Biochemist: A tyrosine sits on a strand of our target, the 50S ribosomal protein L30e from a Thermoplasmata archaeon, near a helix rich in charged residues. The binder is a nanobody, numbered sequentially along its chain.

Target: MNAVDIIRNLSRQGKVLYGADQARKSLERGIEVKLIIMAKNCPKDKREKIEKLAVERKVPIYYYDDTAENLGILCGKPFVVTTLTVLDNGSVDISPLLSGVSNYE

Starting nanobody: QVQLVESGGGLVQAGGSLRLSCAASGSNLLFLLMGWYRQAPGKQRELVATILFSGGTDYADSVKGRFTISRDNAKNTVYLQMNSLKPEDTAVYYCRHQPAGSRGGVDYWGQGTQVTVSS

Co-folded model of the target and the binder:
Amino acid sequence: MNAVDIIRNLSRQGKVLYGADQARKSLERGIEVKLIIMAKNCPKDKREKIEKLAVERKVPIYYYDDTAENLGILCGKPFVVTTLTVLDNGSVDISPLLSGVSNYE
Amino acid sequence: QVQLVESGGGLVQAGGSLRLSCAASGSNLLFLLMGWYRQAPGKQRELVATILFSGGTDYADSVKGRFTISRDNAKNTVYLQMNSLKPEDTAVYYCRHQPAGSRGGVDYWGQGTQVTVSS
């Protein structure tokens, strides 16, 4: 299952939060976060803050290789999604996203 | 398999400069956290500098203002510019890929490059 399919399934079957502010707040508050998914054009100041918190909280980040506009479309949302916070993956296997390894092979 | 290869070490006089490079090969890992560590003879390996994907940096107190970490995502390469070098900077310098969490991350170390600073 490729990254696009995994993210789509997470948005439909998982427990997720949308937006950079929700990601930041979740990490600051110490909520258990399984994965952060970040769009290519997330503003640098928001991206850097989330990255630092994710390192401190030992939360992996997957860098989605497309825009926040397209991430929103992928999640079936009528708004731009710069960051997706995965709280619970349910039955969706997220291990391909956790390595940071491209499926380029 | 990811391989991290350091280069740019050598012998330099105190006050001089060196630029270390670390090229990652064999993977399209998109660079959560990269770092430089060093180990002087008879001492434990210590953190020198780290850099986030976004370019945010952090430095050990002993190198602040003298060393600059940077990255080139297009070349999958991280750099350490070392200025105003002192004899106490003499060490083997290692590049490391630090996973942000234990899941899906793999901890990679380079083989190291020797930096020797003479007085």
């Amino acid at each position: 299952m490729n990254a696009v399919d995994i993210i789509r399934n997470l948005s439909r079957q998982g427990k997720v939060l949308y937006g950079a502010d929700q990601a930041r707040k979740s990490l600051e508050r110490g909520i258990e976060v399984k994965l952060i998914i970040m769009a290519k054009n997330c503003p640098k100041d928001k991206r850097e803050k989330i990255e630092k918190l994710a390192v401190e909280r030992k939360v992996p980040i997957y860098y989605y290789d497309d825009t926040a506009e397209n991430l929103g479309i992928l999640c079936g949302k009528p708004f731009v999604v710069t960051t997706l916070t995965v709280l619970d993956n349910g039955s969706v296997d997220i291990s391909p996203l956790l390595s940071g390894v491209s499926n380029y092979e | 398999q990811v391989q991290l290869v350091e280069s740019g070490g050598g012998l330099v006089q105190a006050g001089g400069s060196l630029r270390l490079s670390c090229a990652a090969s064999g993977s399209n890992l998109l660079f959560l956290l990269m770092g430089w560590y060093r180990q002087a003879p008879g001492k434990q390996r210590e953190l020198v500098a780290t850099i986030l994907f976004s370019g945010g940096t952090d430095y050990a107190d002993s190198v602040k203002g003298r060393f600059t970490i940077s990255r080139d995502n297009a070349k999958n390469t991280v750099y350490l510019q070392m200025n105003s070098l002192k004899p106490e900077d003499t060490a083997v310098y290692y590049c490391r890929h630090q996973p942000a969490g234990s899941r899906g991350g793999v901890d990679y170390w380079g083989q190291g490059t020797q930096v020797t600073v003479s007085s």

Structural biologist: Every structure and effect on binding here is computed, not measured. Each candidate is made from the best design so far, the reference, and replaces it only by improving on it.

Biochemist: What happens with Leu29 to Glu in CDR1, together with Gly104 to Leu in CDR3?

Structural biologist: The pair is predicted to boost binding greatly. The starting nanobody has no reliable docked position, whereas now Leu104 rests against the target's Lys58 and Val59, and Glu29 grazes its Gly100. Leucine offers a nonpolar surface that glycine lacks, but neither edit can be credited alone. Both enter the reference.

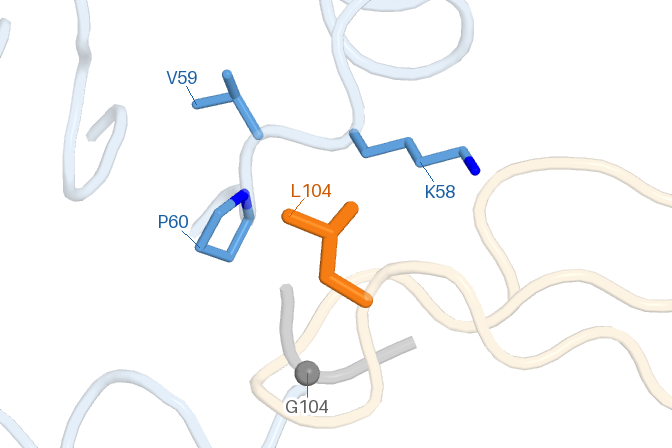
Gly104 to Leu near target Lys58, Val59 and Pro60, with the old binder laid onto the new pose, the old residue gray, the new orange and the target's residues blue. Each close-up shows one of several predicted models, with close polar atoms joined by dashes; the text follows the consensus of the predictions, so the two can differ.

Biochemist: And Gly101 to Thr, in CDR3?

Structural biologist: Predicted affinity is about the same. Glycine only brushes the target's Pro60, Leu98 and Gly100; threonine packs against Leu98 and hydrogen-bonds to the Gly100 backbone. The binder's Arg103 also reaches Leu98, but its Ser102 lets go of that residue, so gains and losses may cancel.

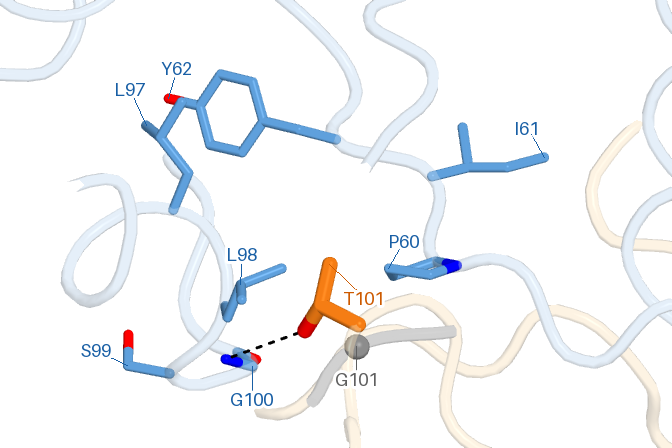
Gly101 to Thr, with target Pro60, Leu98 and Gly100.

Biochemist: In CDR2, what does Leu52 to Tyr do?

Structural biologist: The modelled interaction hardly changes. Leucine lies against Glu51 and Lys52 on the target's helix. Tyrosine keeps both and extends to Val55, while the binder's Asp58 gains a salt bridge with Lys52. Why these additions bring no benefit is unclear.

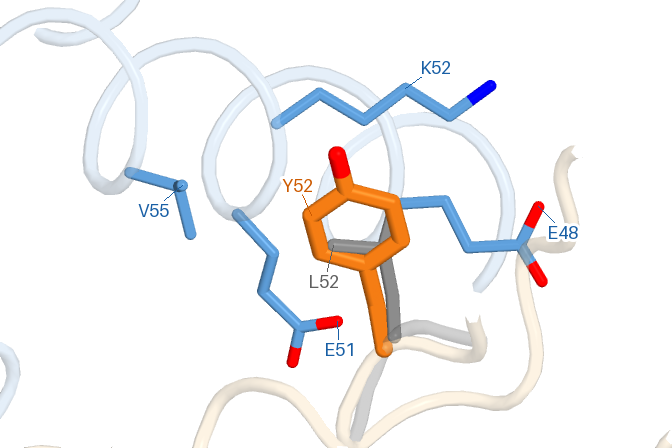
Leu52 to Tyr, with target Glu51, Lys52 and Val55.

Biochemist: How about Leu104 to Ile, in CDR3?

Structural biologist: Predicted affinity holds level. Isoleucine retains leucine's contacts with the target's Lys58 and Val59 and adds Pro60. Either branched hydrocarbon seems to suit this spot, and the reference keeps leucine.

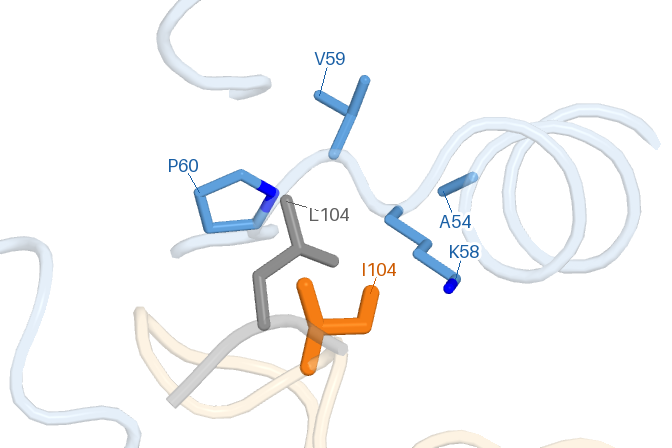
Leu104 to Ile, with target Lys58, Val59 and Pro60.

Biochemist: What comes of Phe53 to Tyr, in CDR2?

Structural biologist: Binding is predicted to stay much as it is. Both rings lean on the target's strand tyrosine, Tyr63, and the hydroxyl finds no hydrogen-bond partner on the target. Some CDR3 contacts with the target's Leu98 and Lys58 slip away at no evident cost.

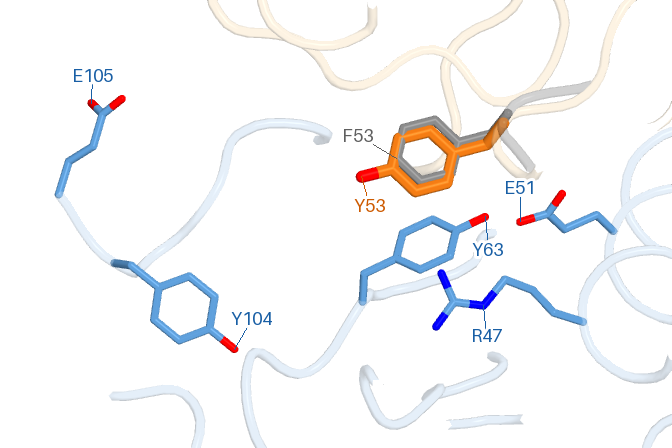
Phe53 to Tyr, with target Arg47, Glu51 and Tyr63.

Biochemist: What about two CDR1 edits, Asn28 to Leu and Glu29 to His?

Structural biologist: The modelled interaction gets weaker. Leu28 touches the target's Val101 as asparagine does, and His29 turns a glancing contact with target Gly100 into packing and a backbone hydrogen bond, also reaching Tyr62. However, the nanobody shifts, breaking backbone bonds from its Leu30 to target Gly100 and its Ala100 to target Ile61. Those losses may outweigh the gains, though neither edit can be singled out.

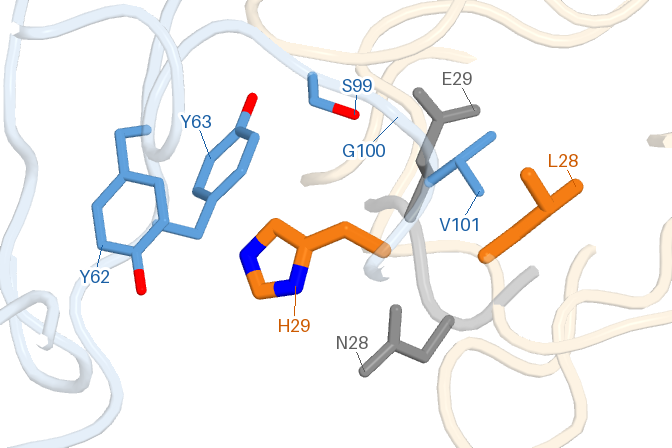
Asn28 to Leu and Glu29 to His near target Tyr62, Gly100 and Val101, with the old binder laid onto the new pose.

Biochemist: In CDR3, how does Gly101 to Ala fare alongside Ser102 to Thr?

Structural biologist: There is no real change in predicted affinity. Ala101 makes firmer contact than glycine with the target's Leu98, while Thr102 gives up serine's hydrogen bonds to Leu98 and only skims Lys58 and Pro60. The binder's Leu30 and Leu104 lose packing too, so these contacts appear dispensable or compensated. The reference stands.

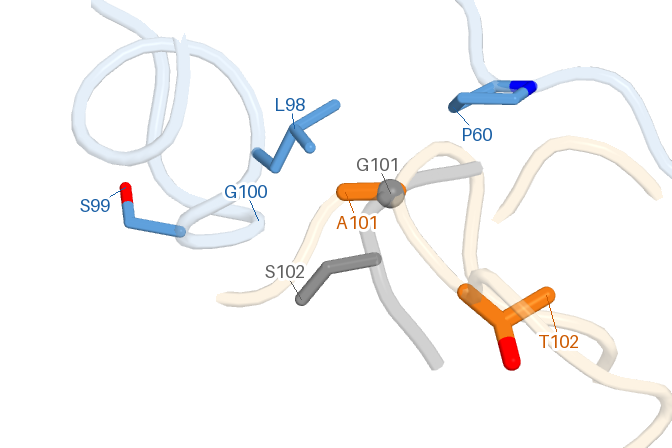
Gly101 to Ala and Ser102 to Thr, with target Pro60, Leu98 and Gly100.

Biochemist: And Leu32 to Tyr, in CDR1?

Structural biologist: That is predicted to diminish binding severely. Leucine nestles among the target's Glu51, Val55 and Ile61, where helix meets strand. With tyrosine no dependable pose emerges, which suggests that a long, rigid ring does not fit there.

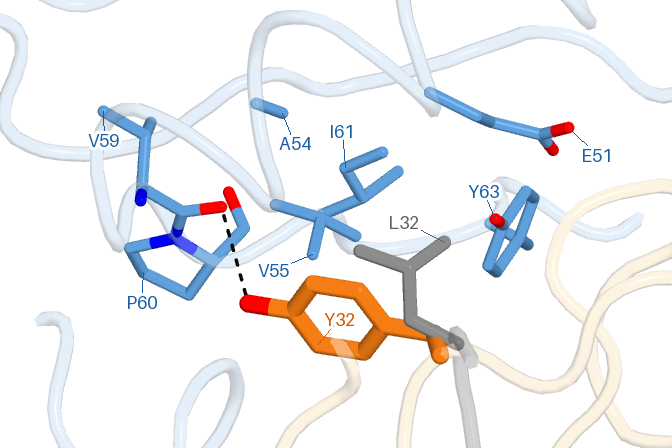
Leu32 to Tyr, with target Glu51, Val55 and Ile61.

Biochemist: What does Gly56 to Asp do in CDR2?

Structural biologist: Predicted affinity is much lower. Glycine just grazes the target's Glu48, whereas aspartate presses against it, bringing two negative charges together. Repulsion is the likely cause.

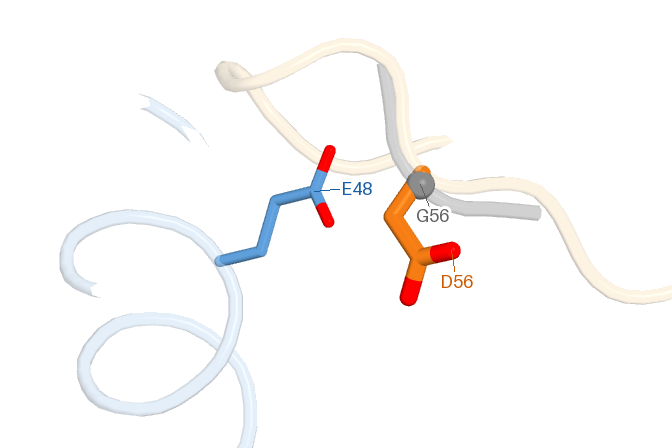
Gly56 to Asp, with target Glu48.

Biochemist: Staying in CDR2, what about Ser54 to Thr?

Structural biologist: The modelled interaction becomes far weaker, and the candidate has no trustworthy pose. Serine hydrogen-bonds to the target's Glu51 through both its backbone and its side chain. Threonine also has a hydroxyl, but its extra methyl may crowd that arrangement.

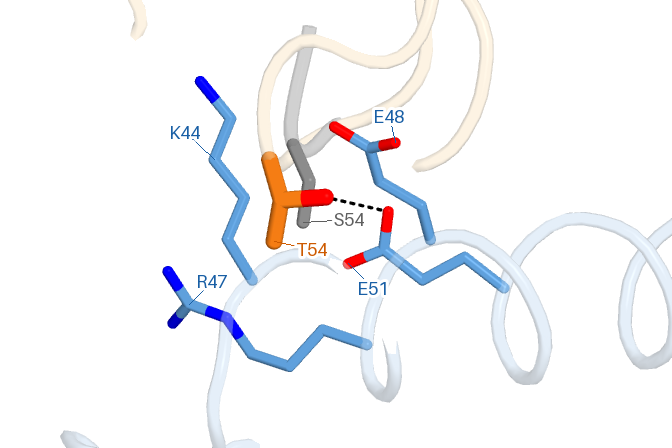
Ser54 to Thr, with target Arg47, Glu48 and Glu51.

Biochemist: How does Leu30 to Ile fare, in CDR1?

Structural biologist: Predicted affinity is higher, and Ile30 joins the reference. Like leucine, it packs against the target's Tyr63 and makes a backbone hydrogen bond with Gly100, though it drops the contact with target Ser102. The contacts don't explain the gain; perhaps branching nearer the backbone steadies the loop.

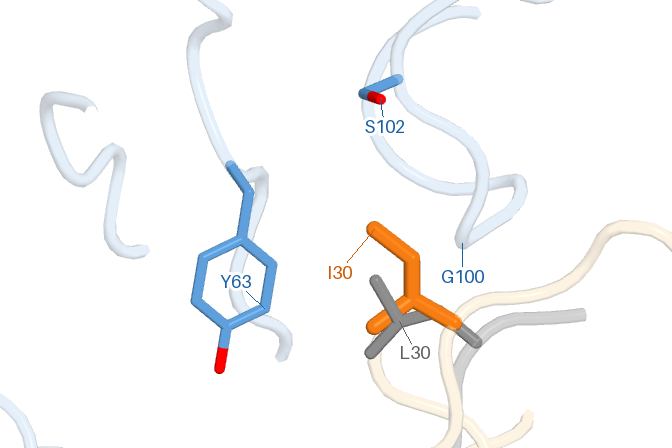
Leu30 to Ile, with target Tyr63, Gly100 and Ser102.

Biochemist: And Asp107 to Ser, in CDR3?

Structural biologist: The modelled interaction gets much stronger. Aspartate has no lasting target contact, and serine only brushes the target's Tyr104 and Glu105, but the whole nanobody resettles. Its Glu29 and the backbone of its Gly101 now hydrogen-bond to target Ser99, and its Ala100 meets Tyr63. In exchange, its Ser102 loses the bonds to target Leu98, and its Leu104 leaves Lys58. A smaller, uncharged residue near the acidic Glu105 may permit this seating. Ser107 is carried forward.

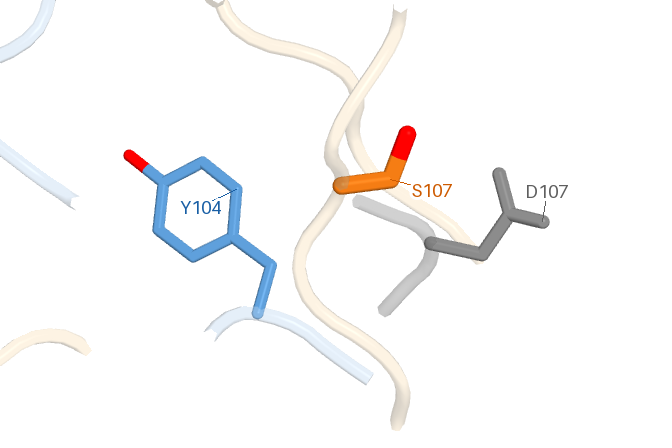
Asp107 to Ser, with target Tyr104.

Biochemist: On this reference, what does Leu52 to Tyr do?

Structural biologist: Here it is predicted to diminish binding. Tyrosine again adds the target's Val55 to leucine's contacts with Glu51 and Lys52, and the salt bridge from binder Asp58 returns. But the binder's Ser54 leaves target Glu48, its Gly101 loses the bond to Ser99, and its Tyr108 comes off Val101. An edit tolerated in one pose can apparently disturb another.

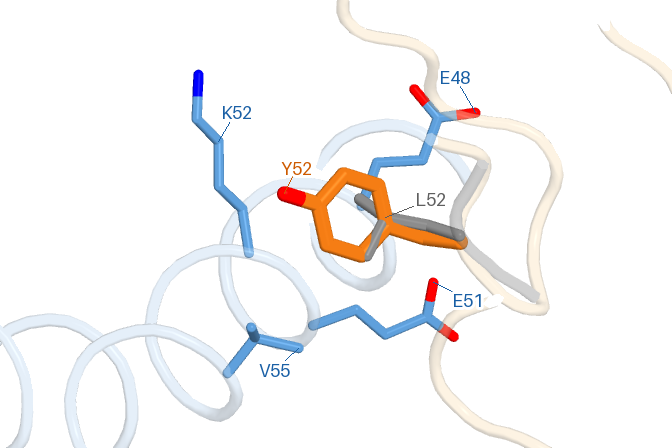
Leu52 to Tyr, with target Glu48, Glu51, Lys52 and Val55.

Biochemist: What about Val106 to Glu with Ser107 to Glu, both in CDR3?

Structural biologist: Predicted affinity is far lower. Valine packs against the target's Tyr104 and serine skims it, but neither glutamate keeps a steady contact. The nanobody moves, regaining its hold on target Leu98 while losing the Ser99 bonds and its Ala100 contact with Tyr63. Negative charge near target Glu105 may be responsible, although the two edits can't be separated.

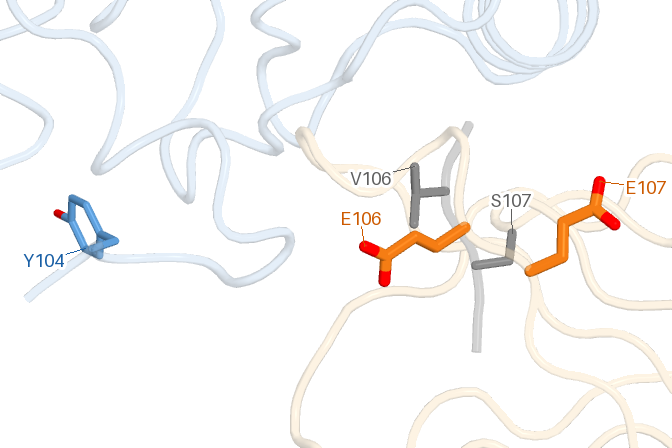
Val106 to Glu and Ser107 to Glu, with target Tyr104.

Biochemist: And Tyr108 to Val, in the same loop?

Structural biologist: The modelled interaction weakens. The tyrosine rests on the target's Val101, whereas valine makes no persistent contact and the pose shifts. The shorter side chain probably cannot span the gap.

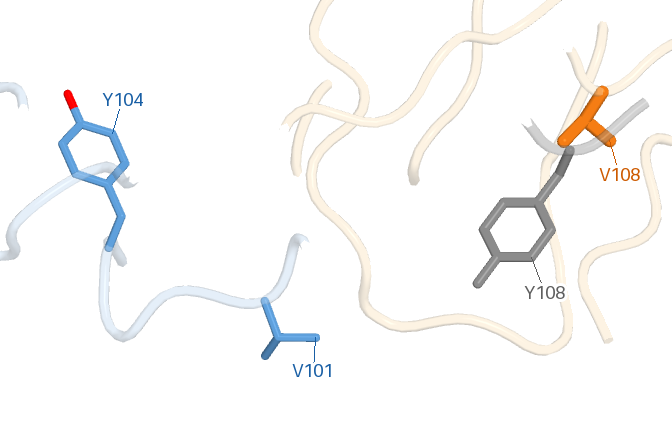
Tyr108 to Val, with target Val101 and Tyr104.

Biochemist: What happens with Ser107 to Asn?

Structural biologist: It is predicted to diminish binding sharply. Serine's light touch on the target's Tyr104 and Glu105 disappears and the nanobody shifts. It picks up contacts with target Leu98, Gly100 and Val101, but its Glu29, Ser54 and Ala100 lose those with Ser99, Glu48 and Tyr63, respectively. Asparagine is neutral, so removing aspartate's charge isn't enough; serine's small size probably matters.

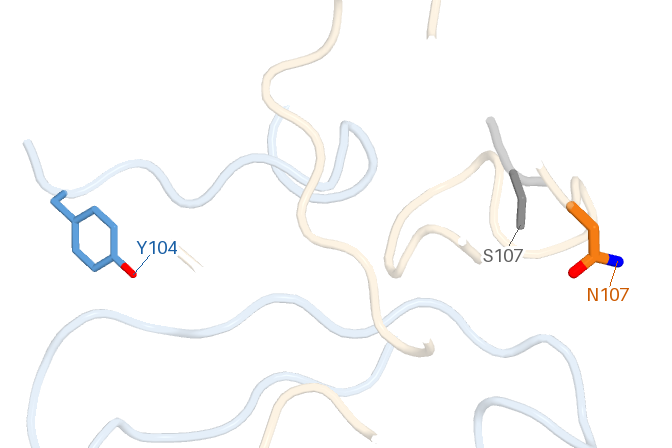
Ser107 to Asn, with target Tyr104.

Biochemist: In CDR2, how about Leu52 to Asn?

Structural biologist: Predicted affinity is much lower, with no convincing pose. Leucine can cover the hydrocarbon stems of the target's Glu51 and Lys52, and so can tyrosine. A short polar amide presumably cannot, even though the residues it faces are charged.

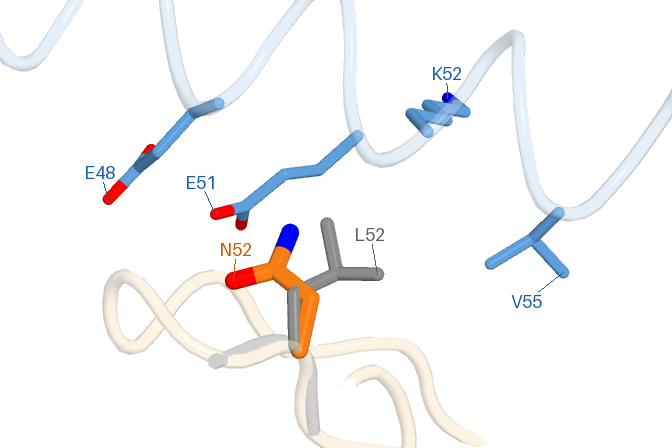
Leu52 to Asn near target Glu51, Lys52 and Val55, with the variant laid onto the earlier design's pose.

Biochemist: And Leu32 to Phe, in CDR1?

Structural biologist: The modelled interaction gets far weaker. Leucine's fit among the target's Glu51, Val55 and Ile61 gives way to no reliable pose at all. Since phenylalanine behaves like tyrosine, the ring itself looks like the obstacle, more than the hydroxyl.

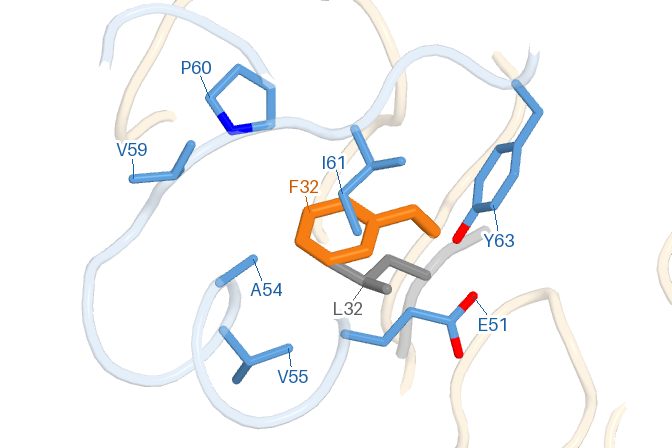
Leu32 to Phe, with target Glu51, Val55 and Ile61.

Biochemist: What does Val106 to Phe do in CDR3?

Structural biologist: Predicted affinity is essentially unchanged. Valine packs against the target's Tyr104, and phenylalanine against its Val101 instead. One nonpolar contact seems to substitute for the other, and the reference keeps valine.

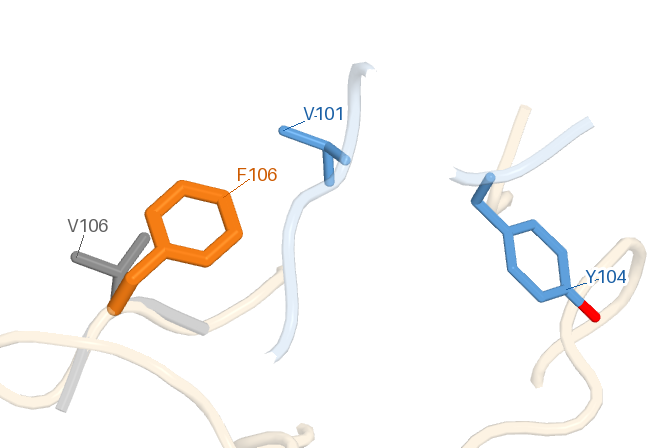
Val106 to Phe, with target Val101 and Tyr104.

Biochemist: Which design comes out best overall?

Structural biologist: The one carrying Leu29 to Glu, Leu30 to Ile, Gly104 to Leu and Asp107 to Ser. Its modelled interface is confident, and its predicted affinity is far higher than at the start.

Final nanobody: QVQLVESGGGLVQAGGSLRLSCAASGSNEIFLLMGWYRQAPGKQRELVATILFSGGTDYADSVKGRFTISRDNAKNTVYLQMNSLKPEDTAVYYCRHQPAGSRLGVSYWGQGTQVTVSS

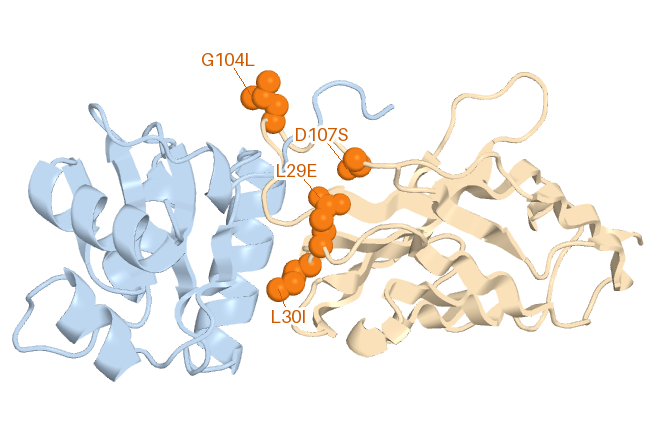
The whole final complex, with the target pale blue, the binder pale orange and the side chains that differ from the start as orange spheres.

Biochemist: So what does this target want from a binder?

Structural biologist: On the helix, the predictions favor close-fitting side chains: the binder's Leu32 among target Glu51, Val55 and Ile61, its Leu33 on Val55, its Leu52 across Glu51 and Lys52, and its small Ser54 hydrogen-bonded to Glu51. On the strand, they favor nonpolar cover for target Tyr63 from the binder's Ile30, Phe53 and Ala100, the last also bonding to the backbone of target Ile61.

Along the target's C-terminal loop, the favored pose has the binder's Glu29 and Gly101 bonded to Ser99, its Arg103 on Leu98, its Tyr108 on Val101 and its framework Trp109 against Glu105. That goes with a small serine at binder position 107 and a nonpolar residue at 106.

In the binder, the predictions argue against rings at 32, asparagine or tyrosine at 52, threonine at 54, an acid at 56, aspartate or asparagine at 107, paired glutamates at 106 and 107, and shortening 108 to valine. They favor preserving the overall fit above adding local contacts.